Designing a minibinder for a PqqD family protein

The target is a PqqD family protein from unclassified Theionarchaea.

Target sequence: MYEKKPVKNKNTISRKIEDETLVLDLQTKQYHILNETAGKIWELSDGEHTVAEIAEEICKEFDASVDVVKEDVLHTLEGLSKVGVIVME

Starting binder sequence: QKKKKYKKPYEFLVTFDEDDIEVIREMGDGGEASKEEIKKMKAYFKKKGVDLDSVSDEELKKEFRIFKKFANALSKVPPEKREKVIDEVAKQ

The two are predicted to dock like this:
């Protein structure tokens, strides 16, 4: 699970607004508003980072233990995958 | 180097169903959220499964400002061109 490399669905576009991220799913026409940490997970979901590596990058910027962040990253990505904006590979 | 305080990641889904459109229309012109708007938004997000009752009003004002910009952008873009809302939000 932590070795999977999430990638943004190609049918999405996104924009950073202040410290949050707005994601439009062009297929469903649904909008997702991501807070700062969720937006960082989204930014790093480029098919080049594992879930574990995303958590490590977040811990470089944010004051939290890697174990807490790993669980939060995985949970967030599972939710984004369920709604179809992330593909877990 | 100083690290930012960690906030648990969360996501809000906004759809164009009748309930979402009504809440969005009532948000108005994108200013700071009032206490009444915060109450309405907490109820809206609770219906979406996001419990914000433990979040301070000060923090919610910051989070809801983006939502209000989104609501304002929706009022300016025809429904058939909704993909352009992202561009309209960026102008604000």
């Amino acid at each position: 699970m932590y070795e999977k490399k999430p990638v943004k669905n190609k049918n999405t576009i996104s924009r950073k607004i202040e410290d949050e991220t707005l994601v439009l799913d062009l297929q469903t026409k649904q909008y997702h508003i991501l807070n700062e940490t969720a937006g960082k997970i989204w930014e790093l979901s480029d098919g080049e980072h594992t879930v574990a590596e995303i958590a490590e990058e977040i811990c470089k910027e944010f004051d939290a233990s890697v174990d807490v962040v790993k669980e939060d990253v995985l949970h967030t990505l599972e939710g984004l995958s369920k709604v179809g904006v992330i593909v877990m590979e | 180097q100083k690290k930012k305080k960690y906030k648990k990641p969360y996501e809000f889904l906004v759809t164009f169903d009748e309930d979402d459109i009504e809440v969005i229309r009532e948000m108005g012109d994108g200013g700071e959220a009032s206490k009444e708007e915060i109450k309405k938004m907490k109820a809206y997000f609770k219906k979406k499964g996001v419990d914000l009752d433990s979040v301070s009003d000060e923090e919610l004002k910051k989070e809801f400002r983006i939502f209000k910009k989104f609501a304002n952008a929706l009022s300016k873009v025809p429904p058939e061109k909704r993909e352009k809302v992202i561009d309209e939000v960026a102008k604000q």

The structures and binding effects described here, however plausible, are predictions and have not been measured.

Is a variant with binder replacements Lys8 to Arg, Pro9 to Lys, Val14 to Ile and Glu83 to Asp worth synthesizing for tighter binding? Probably not; predicted binding is about the same, so the starting binder remains the working design. Pro9 rests against target Thr37, Ala38, Ile41, Asp72 and Thr76, whereas Lys9 reaches only target Asn35. The binder shifts, and its Phe12 takes over backbone bonding to Asn35 from its Tyr10, which may compensate.

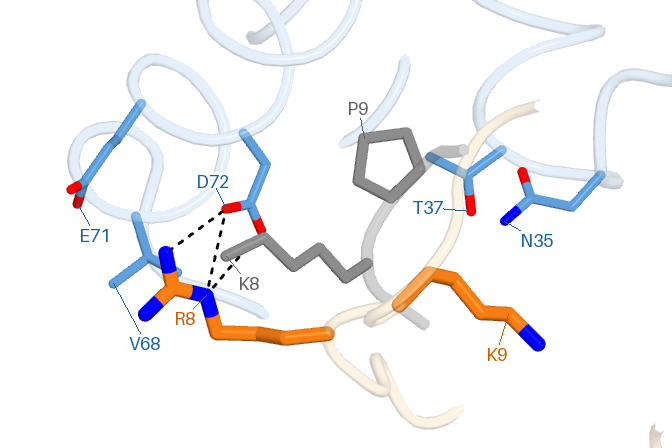
Pro9 to Lys and Lys8 to Arg near target Asn35, Thr37, Val68 and Asp72, with old side chains gray, new ones orange and target residues blue. The close-ups each come from a single predicted structure, whose polar contacts are dashed; the description keeps to bonds found in a majority of the models.

If we introduce Lys3 to Met, Lys7 to Ala and Arg82 to Asp, should the binder improve? No, expect no meaningful change. Met3 still lies along target Lys60 to Asp63, and Ala7 keeps the backbone hydrogen bond to target Thr37. Bonds to target Cys59 and Tyr31 disappear, perhaps offset by binder Phe67 meeting target Ile33.

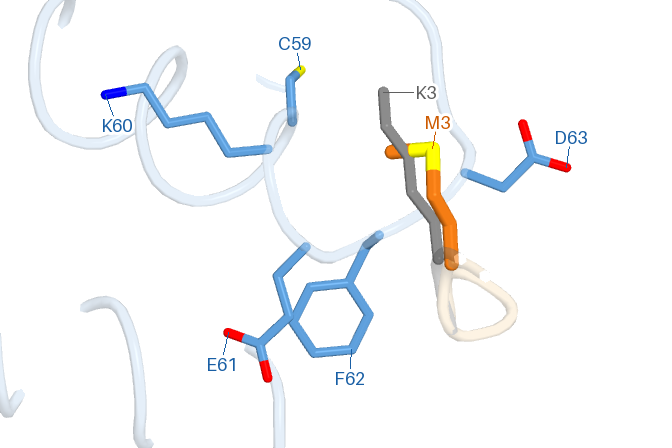
Lys3 to Met beside target Cys59 through Asp63.

Relative to the working design, would Pro9 to Val with Glu11 to Asp raise or lower binding? Lower it sharply, the prediction says. Pro9 fits against the target's helices, while Glu11 hydrogen-bonds to target His32 and touches Leu34 and Leu80. The variant cannot be placed reliably, so its contacts offer no explanation.

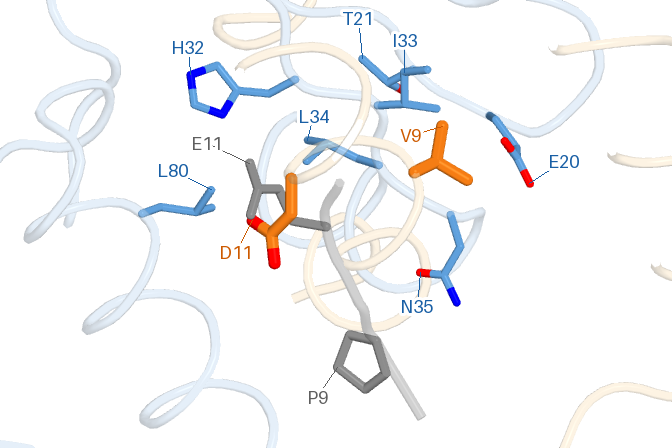
Pro9 to Val and Glu11 to Asp, overlaid on the earlier pose near target His32, Leu34, Asn35 and Leu80.

Is the variant with Pro9 to Lys and Tyr10 to Leu a weaker or stronger partner? Apparently neither, as modelled. Lys9 gives up proline's contacts, but Leu10 keeps a backbone bond to target Asn35. New hydrogen bonds from binder Val14 and Thr15 to target Ile33 and His32 may make up the difference.

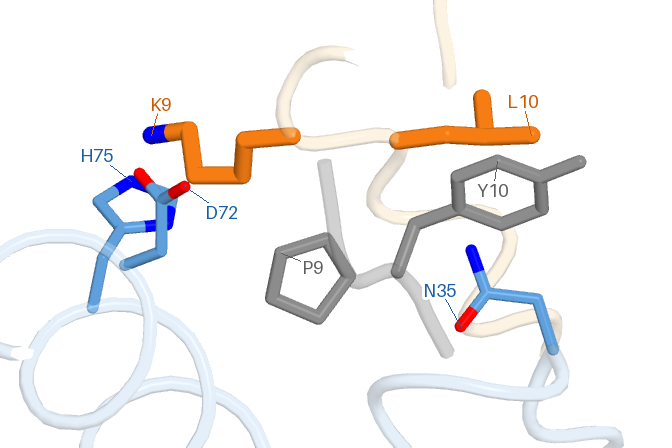
Pro9 to Lys and Tyr10 to Leu near target Asn35, Asp72 and His75.

Would skipping Leu13 to Trp with Glu63 to Asp mean missing a better binder? Yes; it is predicted to bind better and becomes the working design. Trp13 covers target Gln30 and His32 as leucine did, plausibly with more surface. Asp63 remains near the like-charged target Glu20, but now touches target Ile33, as do binder Ile66 and Phe67. Either replacement could account for the gain.

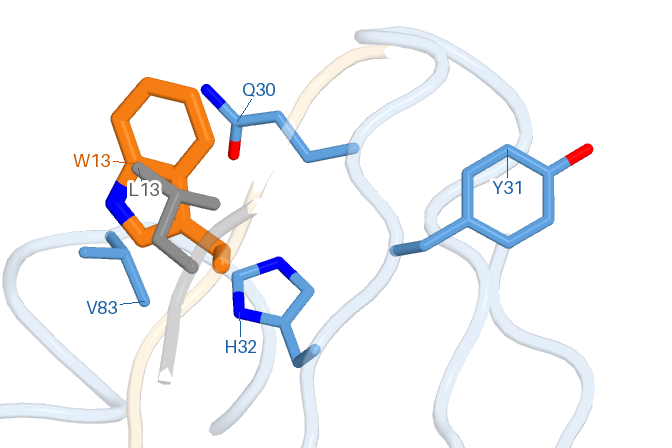
Leu13 to Trp beside target Gln30, Tyr31, His32 and Val83.

Is the variant with Lys3 to Tyr, Lys4 to Gln and Lys8 to Arg worth making? Yes, tighter binding is predicted, and all three carry forward. Tyr3 loses the bond to target Cys59 but lays a ring along target Lys60 to Asp63. Gln4 trades salt bridges with target Glu36 and Glu61 for a hydrogen bond to Glu61, keeping its backbone bonds. Arg8 preserves the salt bridge to target Asp72. These contacts do not single out a cause.

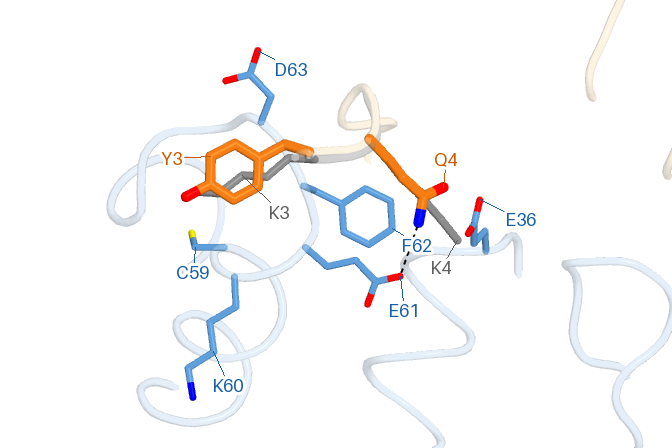
Lys3 to Tyr and Lys4 to Gln near target Glu36 and Cys59 through Asp63.

Should we expect improvement from Gln4 to Tyr, Arg8 to Ile, Ile66 to Leu and Ile86 to Val? No, expect a steep decline. Tyr4 loses the backbone bonds to target Glu61 and Asp63, and uncharged Ile8 cannot form a salt bridge with target Asp72. Binder Tyr10 also leaves target Asn35. Leu66 and Val86 retain hydrophobic contacts, so the loop replacements seem the likelier cause.

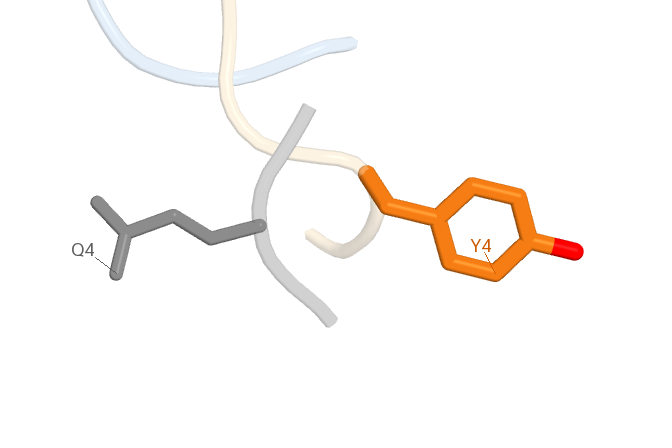
Gln4 to Tyr, with no target residue near enough to draw.

Would Tyr3 to Lys, Trp13 to Tyr, Arg82 to Tyr and Asp87 to Glu raise or lower binding? Lower it, according to the prediction. Lys3 regains the bond to target Cys59, Tyr13 adds target Val83 to its neighbors, and Glu87 keeps the salt bridge to target Arg15. Binder position 82 makes little contact before or after. The contacts leave the decline unexplained.

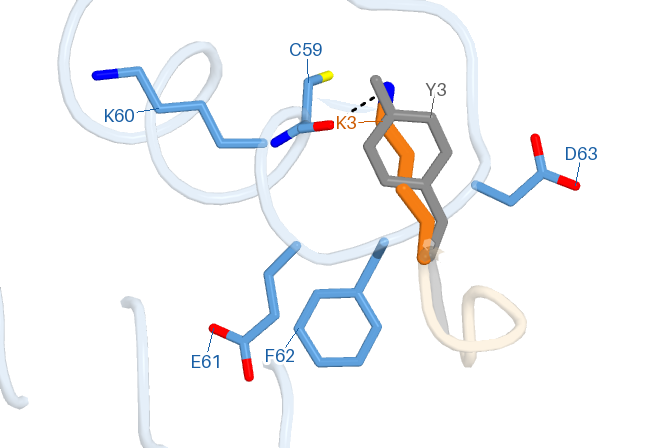
Tyr3 to Lys beside target Cys59 through Asp63.

Does Gln4 to Lys with Asp87 to Glu make a weaker or stronger partner? Weaker, as computed. Lys4 restores salt bridges to target Glu36 and Glu61, but Glu87 loses the one to target Arg15. Glu87 also appears in the previous variant, hinting that the shorter aspartate fits better, though neither variant isolates it.

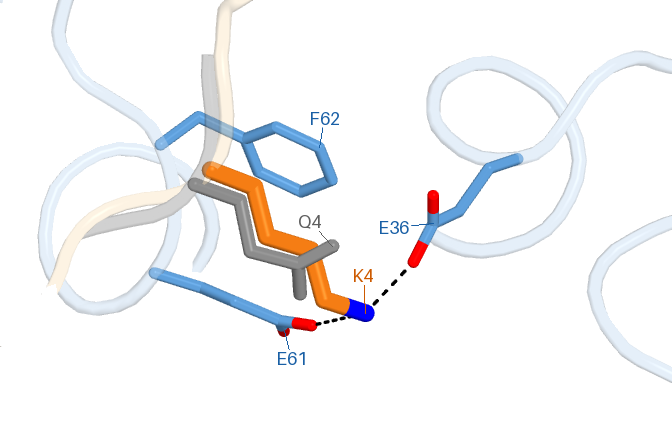
Gln4 to Lys near target Glu36, Glu61 and Phe62.

Would skipping Tyr10 to Phe, Phe67 to Tyr and Glu83 to Ala mean missing a better binder? No; predicted binding falls a long way. Phe10 lacks tyrosine's hydroxyl, and its bonds to target Glu20 and Asn35 vanish as the binder shifts. Tyr67 stays on target Ile33, while the small Ala83 no longer reaches target Leu26. Either loss may contribute.

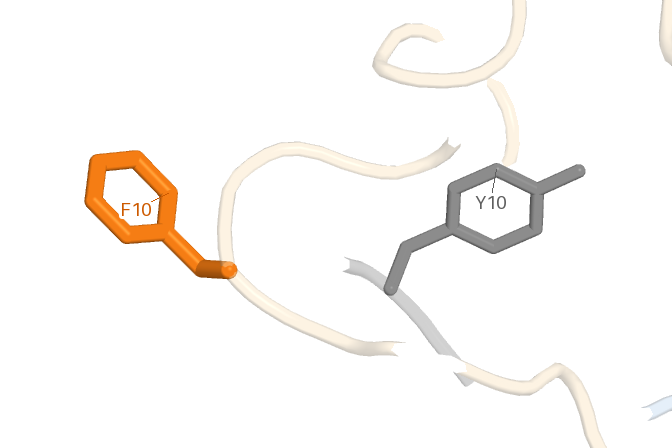
Tyr10 to Phe, with no target residue within drawing range.

Is the variant with Glu11 to Trp, Thr15 to Asp and Ile66 to Trp worth synthesizing? No, it is predicted to bind much worse. Trp11 loses the hydrogen bond to target His32 and contact with target Leu34 and Leu80, a plausible cause. Binder position 15 remains peripheral. Trp66 adds target Leu22 to its hydrophobic partners without rescuing the variant.

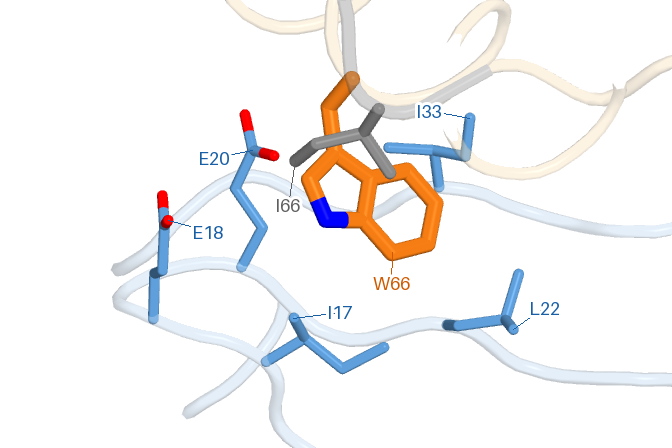
Ile66 to Trp among target Ile17, Glu20, Leu22 and Ile33.

If we introduce Asp17 to Ser, Asp19 to Lys, Glu32 to Lys and Phe67 to Leu, should the binder improve? Yes, improvement is expected, and this becomes the working design. Leu67 touches target Ile33 as phenylalanine did, and binder Lys7 gains a salt bridge to target Glu36. The other three positions make no lasting contact, but their shift toward positive charge may suit the target's acidic patches.

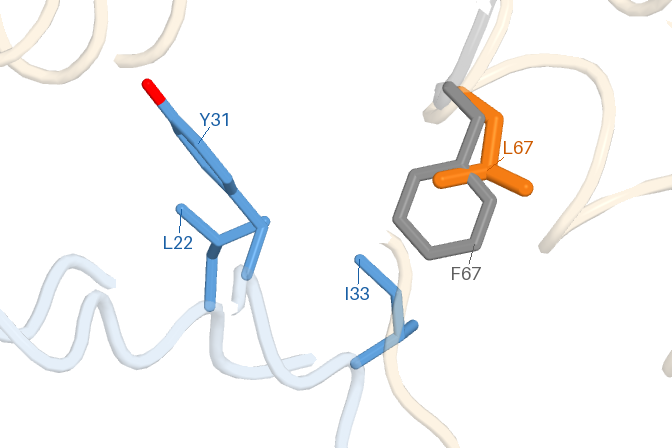
Phe67 to Leu near target Leu22, Tyr31 and Ile33.

Would Lys5 to Thr, Phe12 to Tyr and Lys62 to Leu raise or lower binding? A large drop is predicted. Tyr12 loses phenylalanine's backbone pairing and packing with target Ile33, perhaps because the hydroxyl is hard to accommodate, and binder Tyr10 loses its bonds to target Asn35. Leu62 forfeits a salt bridge to target Asp19, while binder position 5 stays marginal.

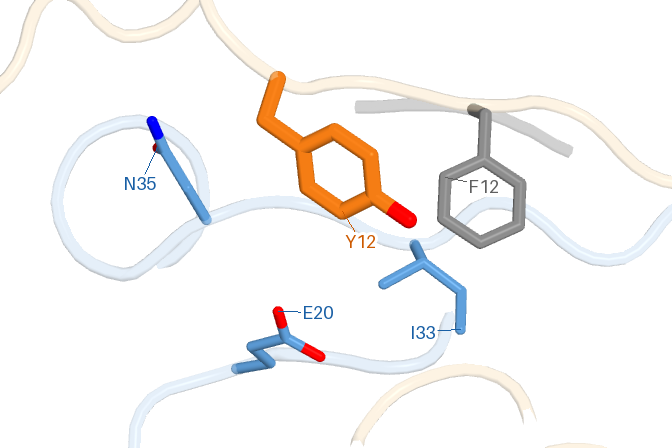
Phe12 to Tyr near target Glu20, Ile33 and Asn35.

Is the variant with Val14 to Tyr, Leu67 to Trp and Glu83 to Phe a weaker or stronger partner? Much weaker, the model suggests. Binder position 14 switches its backbone pairing from target Tyr31 to Ile33, and binder Tyr10 loses its bonds to target Asn35. Trp67 and Phe83 keep their contacts with target Ile33 and Leu26, but the combined bulk may push the strand out of register.

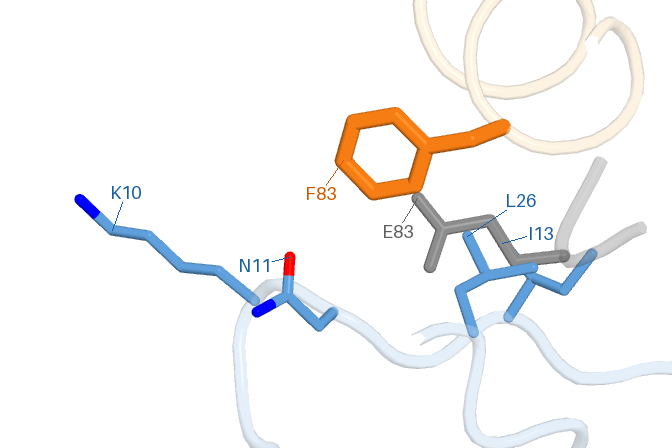
Glu83 to Phe near target Lys10, Asn11, Ile13 and Leu26.

If I leave out Gln4 to Lys, Glu11 to Phe and Trp13 to Tyr, do I miss a better binder? No; computed binding declines severely. Phe11 moves to the patch around target Thr37, Ile41 and Thr76 that binder Pro9 occupied, and Tyr13 moves to target Leu34, Gly79 and Leu80. Lys4 detaches, and binder Tyr6 leaves target Phe62, Ala64 and Val69. The new packing apparently cannot repay those losses.

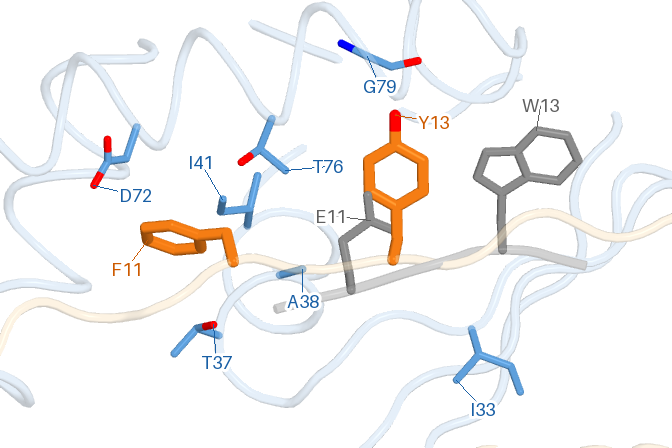
Glu11 to Phe and Trp13 to Tyr near target Thr37, Ile41, Thr76 and Gly79.

Is the variant with Lys2 to Phe, Tyr10 to Trp and Leu67 to Ala worth making? No, weaker binding is predicted. Phe2 gains contact with target Thr37, but Trp10 leaves target Asn35 and the short Ala67 only grazes target Ile33. The binder shifts, and its Glu11 loses its contacts, probably outweighing a new backbone bond from its Phe12 to Asn35.

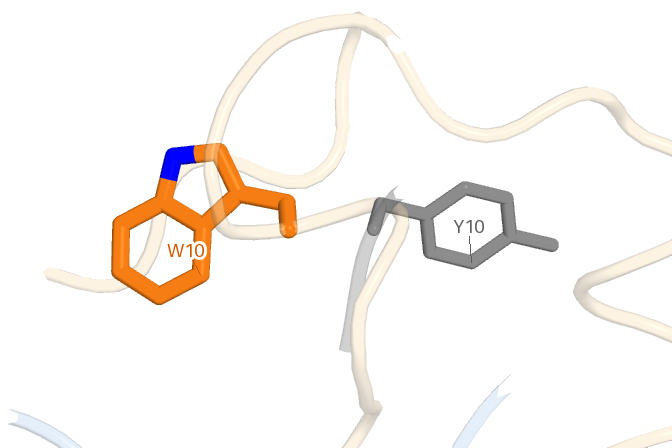
Tyr10 to Trp, with no target residue close enough to show.

Should we expect Phe16 to Tyr with Ile66 to Phe to improve the binder? No, expect a large decline. Tyr16 pairs with the backbone of target Tyr31, a residue that phenylalanine simply rested against, and Phe66 keeps target Ile17 but loses Glu20. Binder Tyr10 again loses its bonds to target Asn35, suggesting that the strand has slipped.

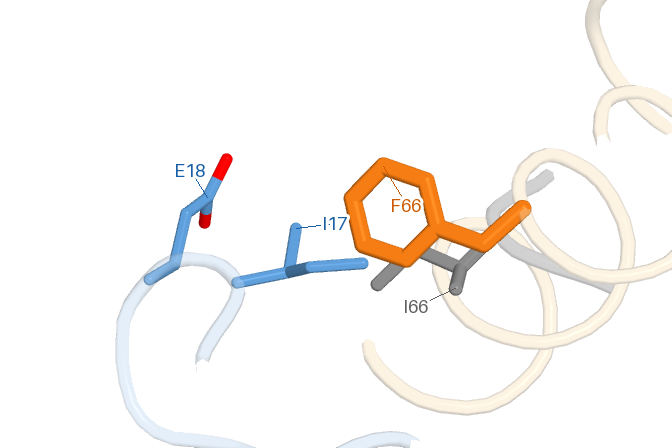
Ile66 to Phe beside target Ile17 and Glu18.

Which design comes out best? It combines Lys3 to Tyr, Lys4 to Gln, Lys8 to Arg, Leu13 to Trp, Asp17 to Ser, Asp19 to Lys, Glu32 to Lys, Glu63 to Asp and Phe67 to Leu. It is predicted to bind far better than the start, with a confidently modelled interface.

Final binder sequence: QKYQKYKRPYEFWVTFSEKDIEVIREMGDGGKASKEEIKKMKAYFKKKGVDLDSVSDEELKKDFRILKKFANALSKVPPEKREKVIDEVAKQ

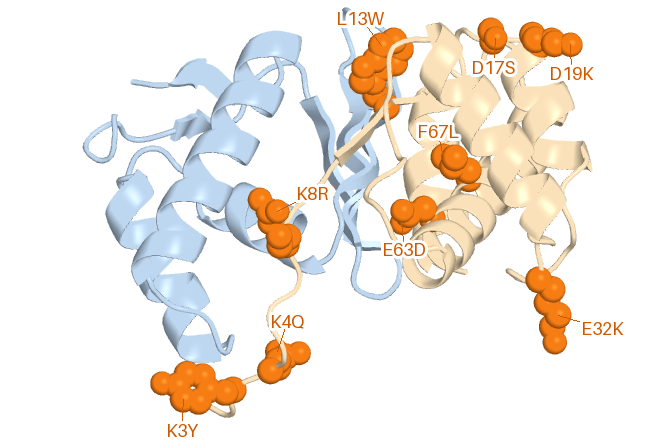
The final complex, with the target pale blue, the binder pale orange and side chains that differ from the start as orange spheres.

What does this target want from a binder? The predictions favor backbone pairing in one register, with binder Tyr10, Phe12 and Val14 opposite target Asn35, Ile33 and Tyr31. Between them, they favor a hydrogen-bonding glutamate at binder position 11 and a broad tryptophan ring at 13, both meeting target His32. In the preceding binder loop, neutral Gln4 pairs with the backbone of target Glu61 and Asp63, aromatic Tyr3 and Tyr6 meet target Phe62, positive Arg8 meets target Asp72, and compact Pro9 fits against the target's helices.

On the binder's helices, the favored design uses medium-sized aliphatic side chains at 66, 67 and 86, together with Phe70, to cover target Ile17, Leu22, Leu24, Tyr31 and Ile33. Binder Lys62, Arg65 and Asp87 supply opposite charges for target Asp19, Glu18 and Arg15.

The predictions disfavor most combinations that pull binder position 10 from target Asn35, and every variant replacing binder Glu11 or Ile66 fares far worse. Extra aromatic bulk at 10, 12 or 14 and glutamate at 87 also accompany predicted declines. Because the replacements always come in groups, these preferences for single positions remain inferences.